Client: How does a nanobody grip a site made mostly of strands, where tyrosines and aliphatic side chains lie among acids and bases? The target is a helix-hairpin-helix domain-containing protein from Gammaproteobacteria.

Target sequence: MNQSLHSELFRVTSIPYSSSSYVIFSGIPLNDETSQIKDGKYYVTIKARPDTLPAQPSQGQQWTVHGKPLIERVEIGDVVMQQHTYESPEHVICTLPETGEQLIQFIAKEPDFKGIGLGKARALWQLLGEQFHATLRTDTPESRERLKGILSDVSIDALFNGYAKYKNLNHCNWMAECRIPSPIQQRILKFHGESSVDAIKANPYLLVGFGMGFEDVDALSQTKFEVELKDPTRLSPRCQNSCRLI

Starting nanobody: QVQLQESGGGLVQAGGSLRLSCAASGRTVSTADFGWFRQAPGKEREFVATVNWNGRSTVYADFVKGRFTLSRDNAKNMVYLQMNSLKPEDTAVYYCGALVNIVDLGIGGPNMYWGQGTQVTVSS

The two are predicted to dock like this:
């Protein structure tokens, strides 16, 4: 009807409900500097099944959602504000800070990184730099050994265990750039794991078996797949993608 | 800020029906989204169904499979869950939940308020 399509970037500030079968999370918009955003405040709220999301929601994360929200004005005490609510959105992206103070704050504020405060987060940034995400994505004896100078064994366990929820994020982001819906991304990852991107490149029509519409798959298959698997924290302007031809 | 009182639970035979009610009161009730959740002993509280404040969007857990119907009466501030074709695995304490927008813009957002729960027991 008269719903308009939105694309909203936000930082998670509240998780009112979270279970294995359903999650409600919300945040403050981080959209560009348009004057309407600066003049008013609103919340973006997502209600979804966790098994359709690229990551388990957590405070401090950055998310982008594409879809048609239910928009309402709400009164909270003397304040009037808007709420943008997405029910089971099919196109969501979770991005992590890549460098610097934003990454330090992410590490320190992630609830699952138990025992890692701001000081240890800064030391991790100084040790790993831009290799932070790549290091944590691969839990090996070598990766753990690099951290022993800064973290206790308990904190190293907490860090790798807490980071595990992001392990597929670069695959999810690649699939999102190809306009593959987030629920379908998760189904493919469950079946094909780390081979998911390669399997799609080899035969895009496998996506029909995971629930993507044939016409959408047919359009995707006629596009060159020259997008390399991306670190979710890196963007290369020159490599930004044949998959985004839509 | 929001108070929720469930009623309508009880003992019913498999295949039977129950209608749960949630009476809501408080300052922000008219703009709250409502839901039903359930918790069996030793298990986490799980989502059953939600409806937004204007009644236009209703979402059900997969296990419902058309057996339950959520409805809302804004004039009475009531939320209902009609449960049909009940099974023994539906046995649980059922909670009404309200998602209410919160004023604390610096650290907050919508928050969840809970009722006391009503026991539903389905005998085989």

Consultant: It has to cover the greasy patches while finding partners for any polar groups it buries. All structures and outcomes here are computed, with a model judging the interface, and none is measured. Numbering runs sequentially along each chain, with no antibody scheme. Each design is made from, and compared with, the best so far, which I call the working design.

Client: What does T28S do in the binder's CDR1?

Consultant: T28 has no lasting contact with the target, and the modelled interface is about as good after the change. Serine only grazes target I76, so the missing methyl probably matters little. Threonine stays.

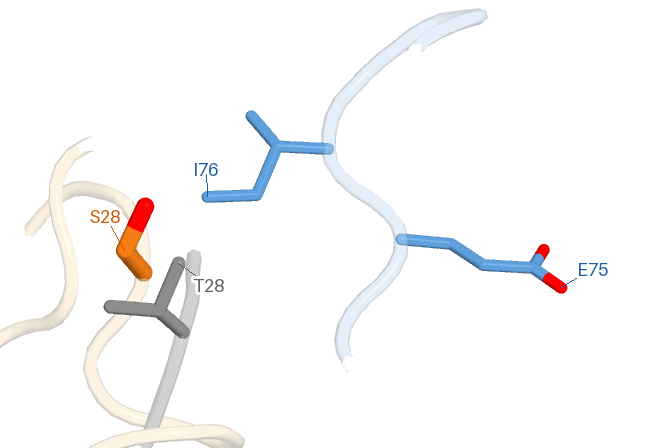
T28S near target E75 and I76, with the old side chain gray, the new one orange and target residues blue. Here and below, any dashes link polar atoms that lie close in one sampled model; a bond that most other predictions lack is treated as absent in the text.

Client: And L99A, in CDR3?

Consultant: L99 rests against target P16 and I24. Alanine brings a large predicted loss and is dropped. The model cannot place this binder reliably, but I infer that a methyl is too short to cover that hydrophobic patch.

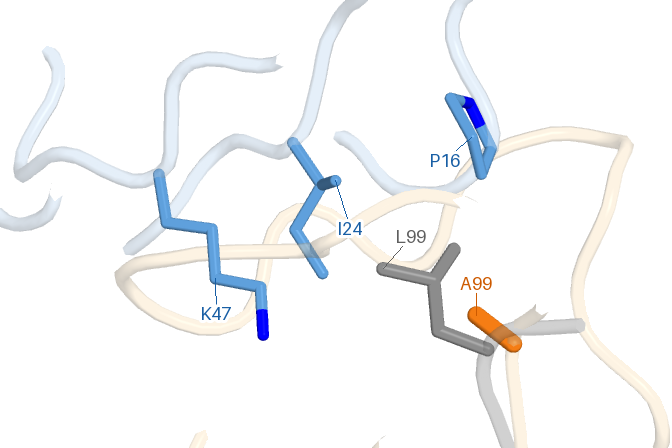
L99A laid onto the earlier design's pose, with target P16, I24 and K47.

Client: What about P110G, in the same loop?

Consultant: P110 lies against target S26 and Y43, and its backbone hydrogen-bonds to target S14. The design scores below the working design, so proline remains. Its pose is uncertain, though glycine plausibly gives up packing surface and loosens the loop.

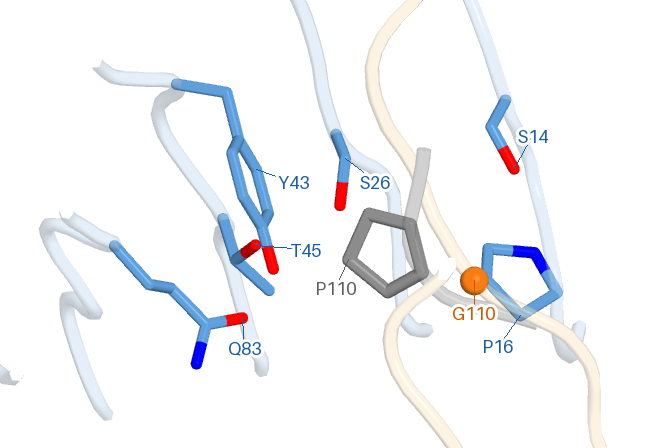
P110G with target S14, P16, S26 and Y43.

Client: Suppose the leucine on target P16 and I24 becomes aromatic, with L99Y?

Consultant: The modelled interface deteriorates, and leucine stays. No dependable pose emerges, so I can only suggest that a rigid ring with a polar tip fits this patch less well than a branched aliphatic chain.

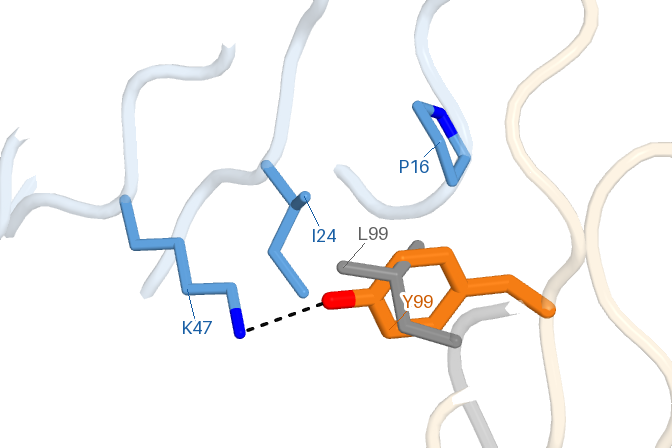
L99Y with target P16, I24 and K47.

Client: How does T50A fare in CDR2?

Consultant: T50 merely brushes target Y22. The change is a predicted loss and is discarded. Alanine makes no persistent contact, yet so faint a touch hardly explains the result. Threonine's hydroxyl or branched shape may help support the binder's own surface.

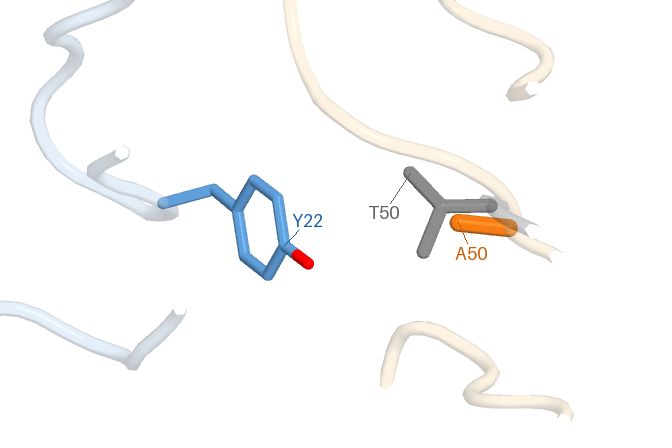
T50A beside target Y22.

Client: What happens with W53R/G108H/P110W together?

Consultant: In CDR2, W53 packs against target E72 and hydrogen-bonds to it. In CDR3, the G108 backbone bonds to target T13 and Y43, while P110 meets target S14, S26 and Y43. The combination scores level with the working design and is not adopted.

R53 forms a salt bridge with E72, and H108 leans on Y43. W110 covers target P16 and Q83 and hydrogen-bonds to S26, while binder M112 reaches target Y17. These contacts may offset the vanished backbone bonds, but the individual effects cannot be separated.

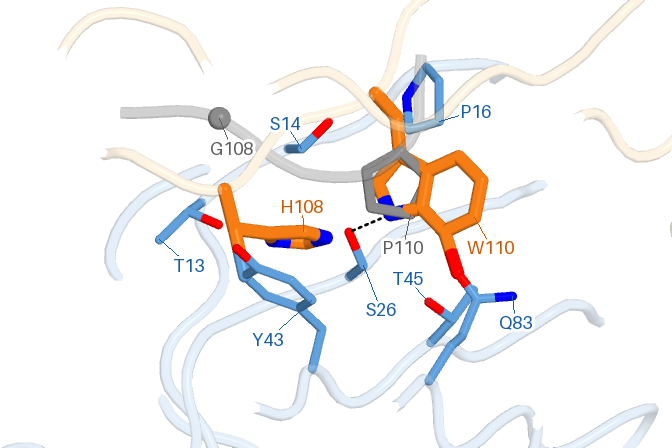
P110W/G108H with target T13, S14, P16, S26, Y43 and Q83.

Client: What comes of N111E in CDR3?

Consultant: N111 only skims target P16. Glutamate gives a predicted gain and enters the working design. It skims P16 just as lightly, so the contacts offer no explanation. An effect on overall charge or loop shape is conceivable.

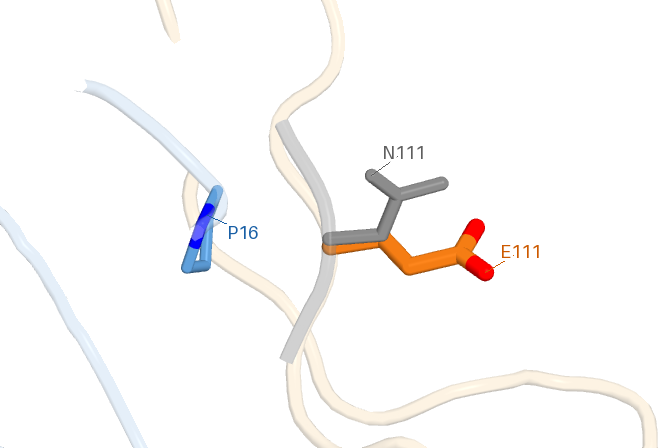
N111E near target P16.

Client: And W53P, where the tryptophan packs and hydrogen-bonds against target E72?

Consultant: The modelled interface improves, and proline is carried forward. It still touches E72, while binder N52 now hydrogen-bonds to that glutamate and binder T50 to target K47. Proline restricts the backbone, so it may hold CDR2 in a shape that lets its neighbors serve these charged residues.

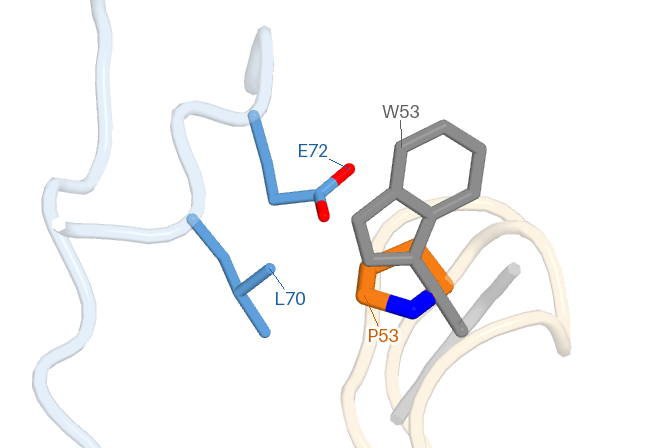
W53P with target L70 and E72.

Client: With E111 and P53 in place, what does L99Y do?

Consultant: Here L99 sits on target P16. Tyrosine scores far below the working design and is rejected. It contacts both P16 and I24, but binder P110 comes away from target S26, suggesting that the ring crowds the loop. Together with the alanine result, this points to a patch that favors leucine's size and shape.

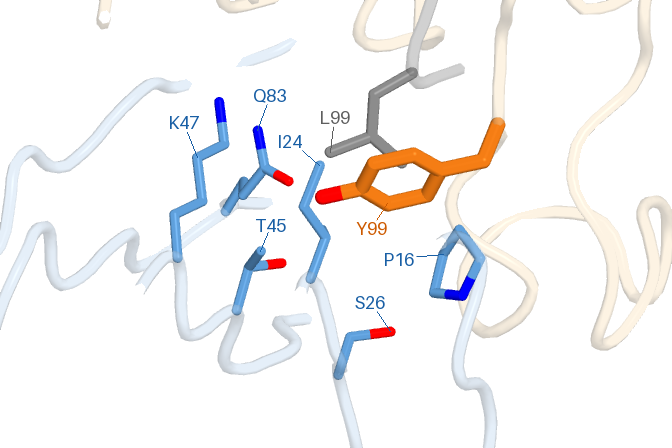
L99Y with target P16, I24, S26, T45, K47 and Q83.

Client: What about N52L in CDR2?

Consultant: N52 hydrogen-bonds to target E72. Replacing it causes a predicted loss, so asparagine is retained. Leucine settles against target L70, as does binder N54, and binder N101 packs against target Q83. However, leucine cannot donate the bond to E72, and the one from binder S57 to target E87 also disappears. The added packing apparently fails to repay those polar interactions.

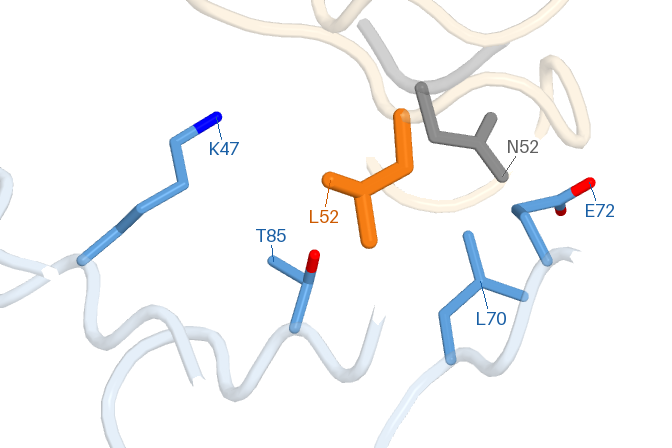
N52L with target K47, L70, E72 and T85.

Client: How does N101S/V103L/L105D turn out in CDR3?

Consultant: N101 touches target V74 and hydrogen-bonds to target Q83. V103 lies on target I76 and V79, and L105 just grazes target K41. This design scores above the working design and replaces it.

S101 hydrogen-bonds to target Y43 and nestles against Y43, V74 and I76. L103 keeps the I76 and V79 contacts, and D105 has no stable partner. Binder N52 gains target L70 and binder P110 gains target P16, although the G108 backbone loses its bond to target T13. A smaller polar residue beside a longer hydrophobic one may seat the loop better, but no single change can take the credit.

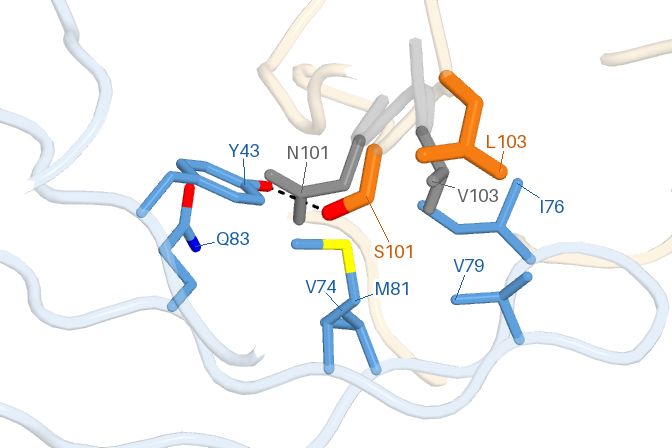
N101S/V103L with target Y43, V74, I76, V79, M81 and Q83.

Client: What of I107V, where the CDR3 isoleucine rests on target I28?

Consultant: There is no clear predicted gain or loss, and isoleucine stays. Valine reaches I28 too, so the extra carbon seems dispensable.

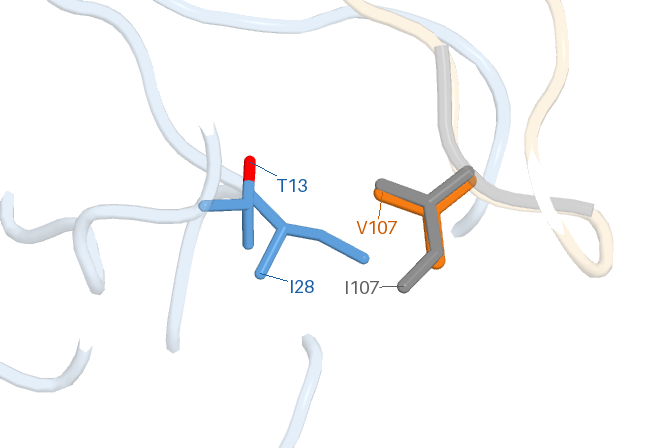
I107V with target T13 and I28.

Client: And G108I, next door?

Consultant: G108 now makes only glancing contact with target Y43 and M81. The modelled interface holds steady, and the change is left out. Isoleucine packs against Y43, I76 and M81, but binder L103 loses I76 and binder I107 loses target I28. It seems to trade one hydrophobic contact for another.

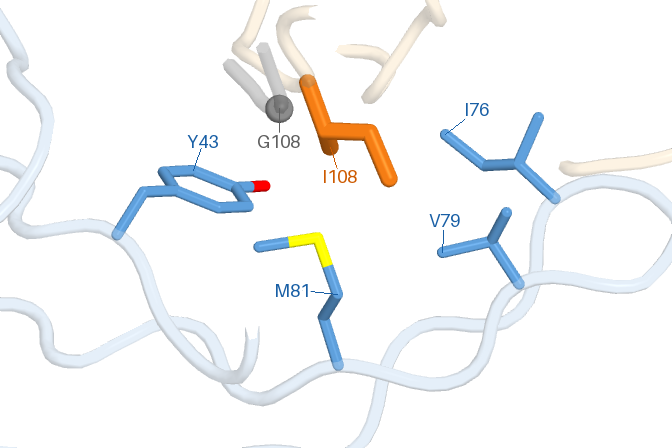
G108I with target Y43, I76, V79 and M81.

Client: How does G108V compare with that glycine and its light touch on target Y43 and M81?

Consultant: It scores about the same, so glycine remains. Valine presses on both residues, and again binder L103 and I107 lose their contacts with target I76 and I28. A branched side chain here probably displaces its neighbors, cancelling what it adds.

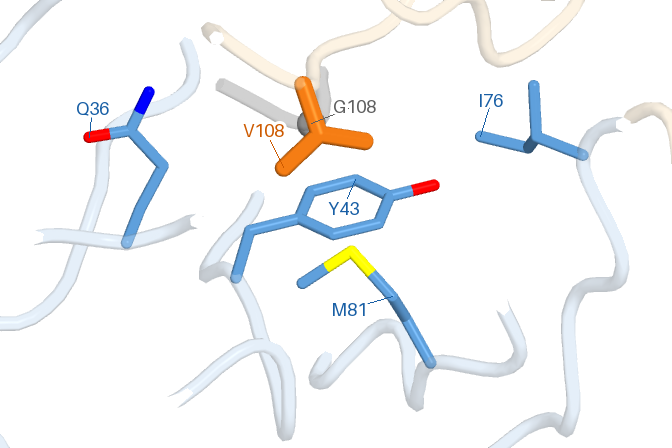
G108V with target Q36, Y43, I76 and M81.

Client: What does L103F do?

Consultant: Binder L103 covers target I76 and V79. The modelled interface neither improves nor deteriorates appreciably, and leucine is kept. Phenylalanine holds on to I76 and exchanges V79 for target Y43 and M81, suggesting a hydrophobic patch broad enough for either shape.

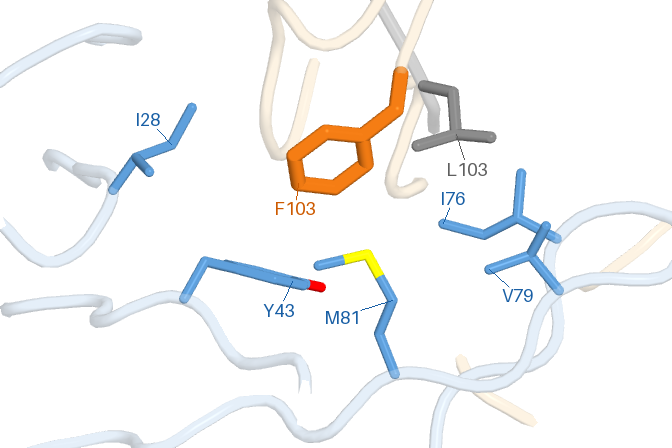
L103F with target I28, Y43, I76, V79 and M81.

Client: Which design comes out best overall?

Consultant: The one carrying W53P/N101S/V103L/L105D/N111E. It scores far above the starting nanobody and its interface is confidently predicted, though whether it really binds is unknown.

Its sequence: QVQLQESGGGLVQAGGSLRLSCAASGRTVSTADFGWFRQAPGKEREFVATVNPNGRSTVYADFVKGRFTLSRDNAKNMVYLQMNSLKPEDTAVYYCGALVSILDDGIGGPEMYWGQGTQVTVSS

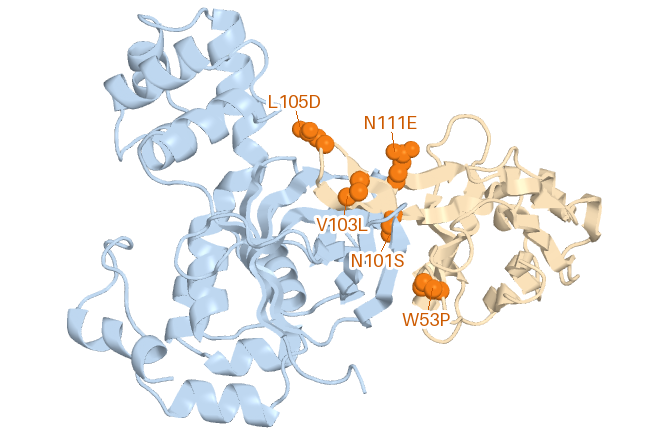
The whole final complex, with the target pale blue, the binder pale orange and side chains that differ from the start as orange spheres.

Client: So what does this target want from a binder?

Consultant: The predictions favor a well-fitted CDR3 across the hydrophobic residues. That means leucine at binder 99 on target P16 and I24, and proline at 110 against target S26 and Y43, with its backbone bonded to S14. Small, polar S101 at target Y43 and hydrophobic L103 on target I76 and V79 are favored as a set with D105. Phenylalanine at 103 and valine at 107 are tolerated, and E111 is preferred for reasons that remain unclear.

At the target's charged residues, the predictions favor polar partners: binder T50 and N52 bonding to K47 and E72, with P53 alongside. Binder D33 and D62 form salt bridges with target K47 and R49. In the framework, F37, F47 and W114 gather around target Y17, and E44 bonds to target S20. Those salt-bridging and framework residues are never varied, so their importance is inferred from the structure alone.

The changes to avoid, on these predictions, are alanine or tyrosine at binder 99, glycine at 110, alanine at 50 and leucine at 52. Extra bulk at 108 brings no predicted gain, probably because its new contacts come at the expense of existing ones.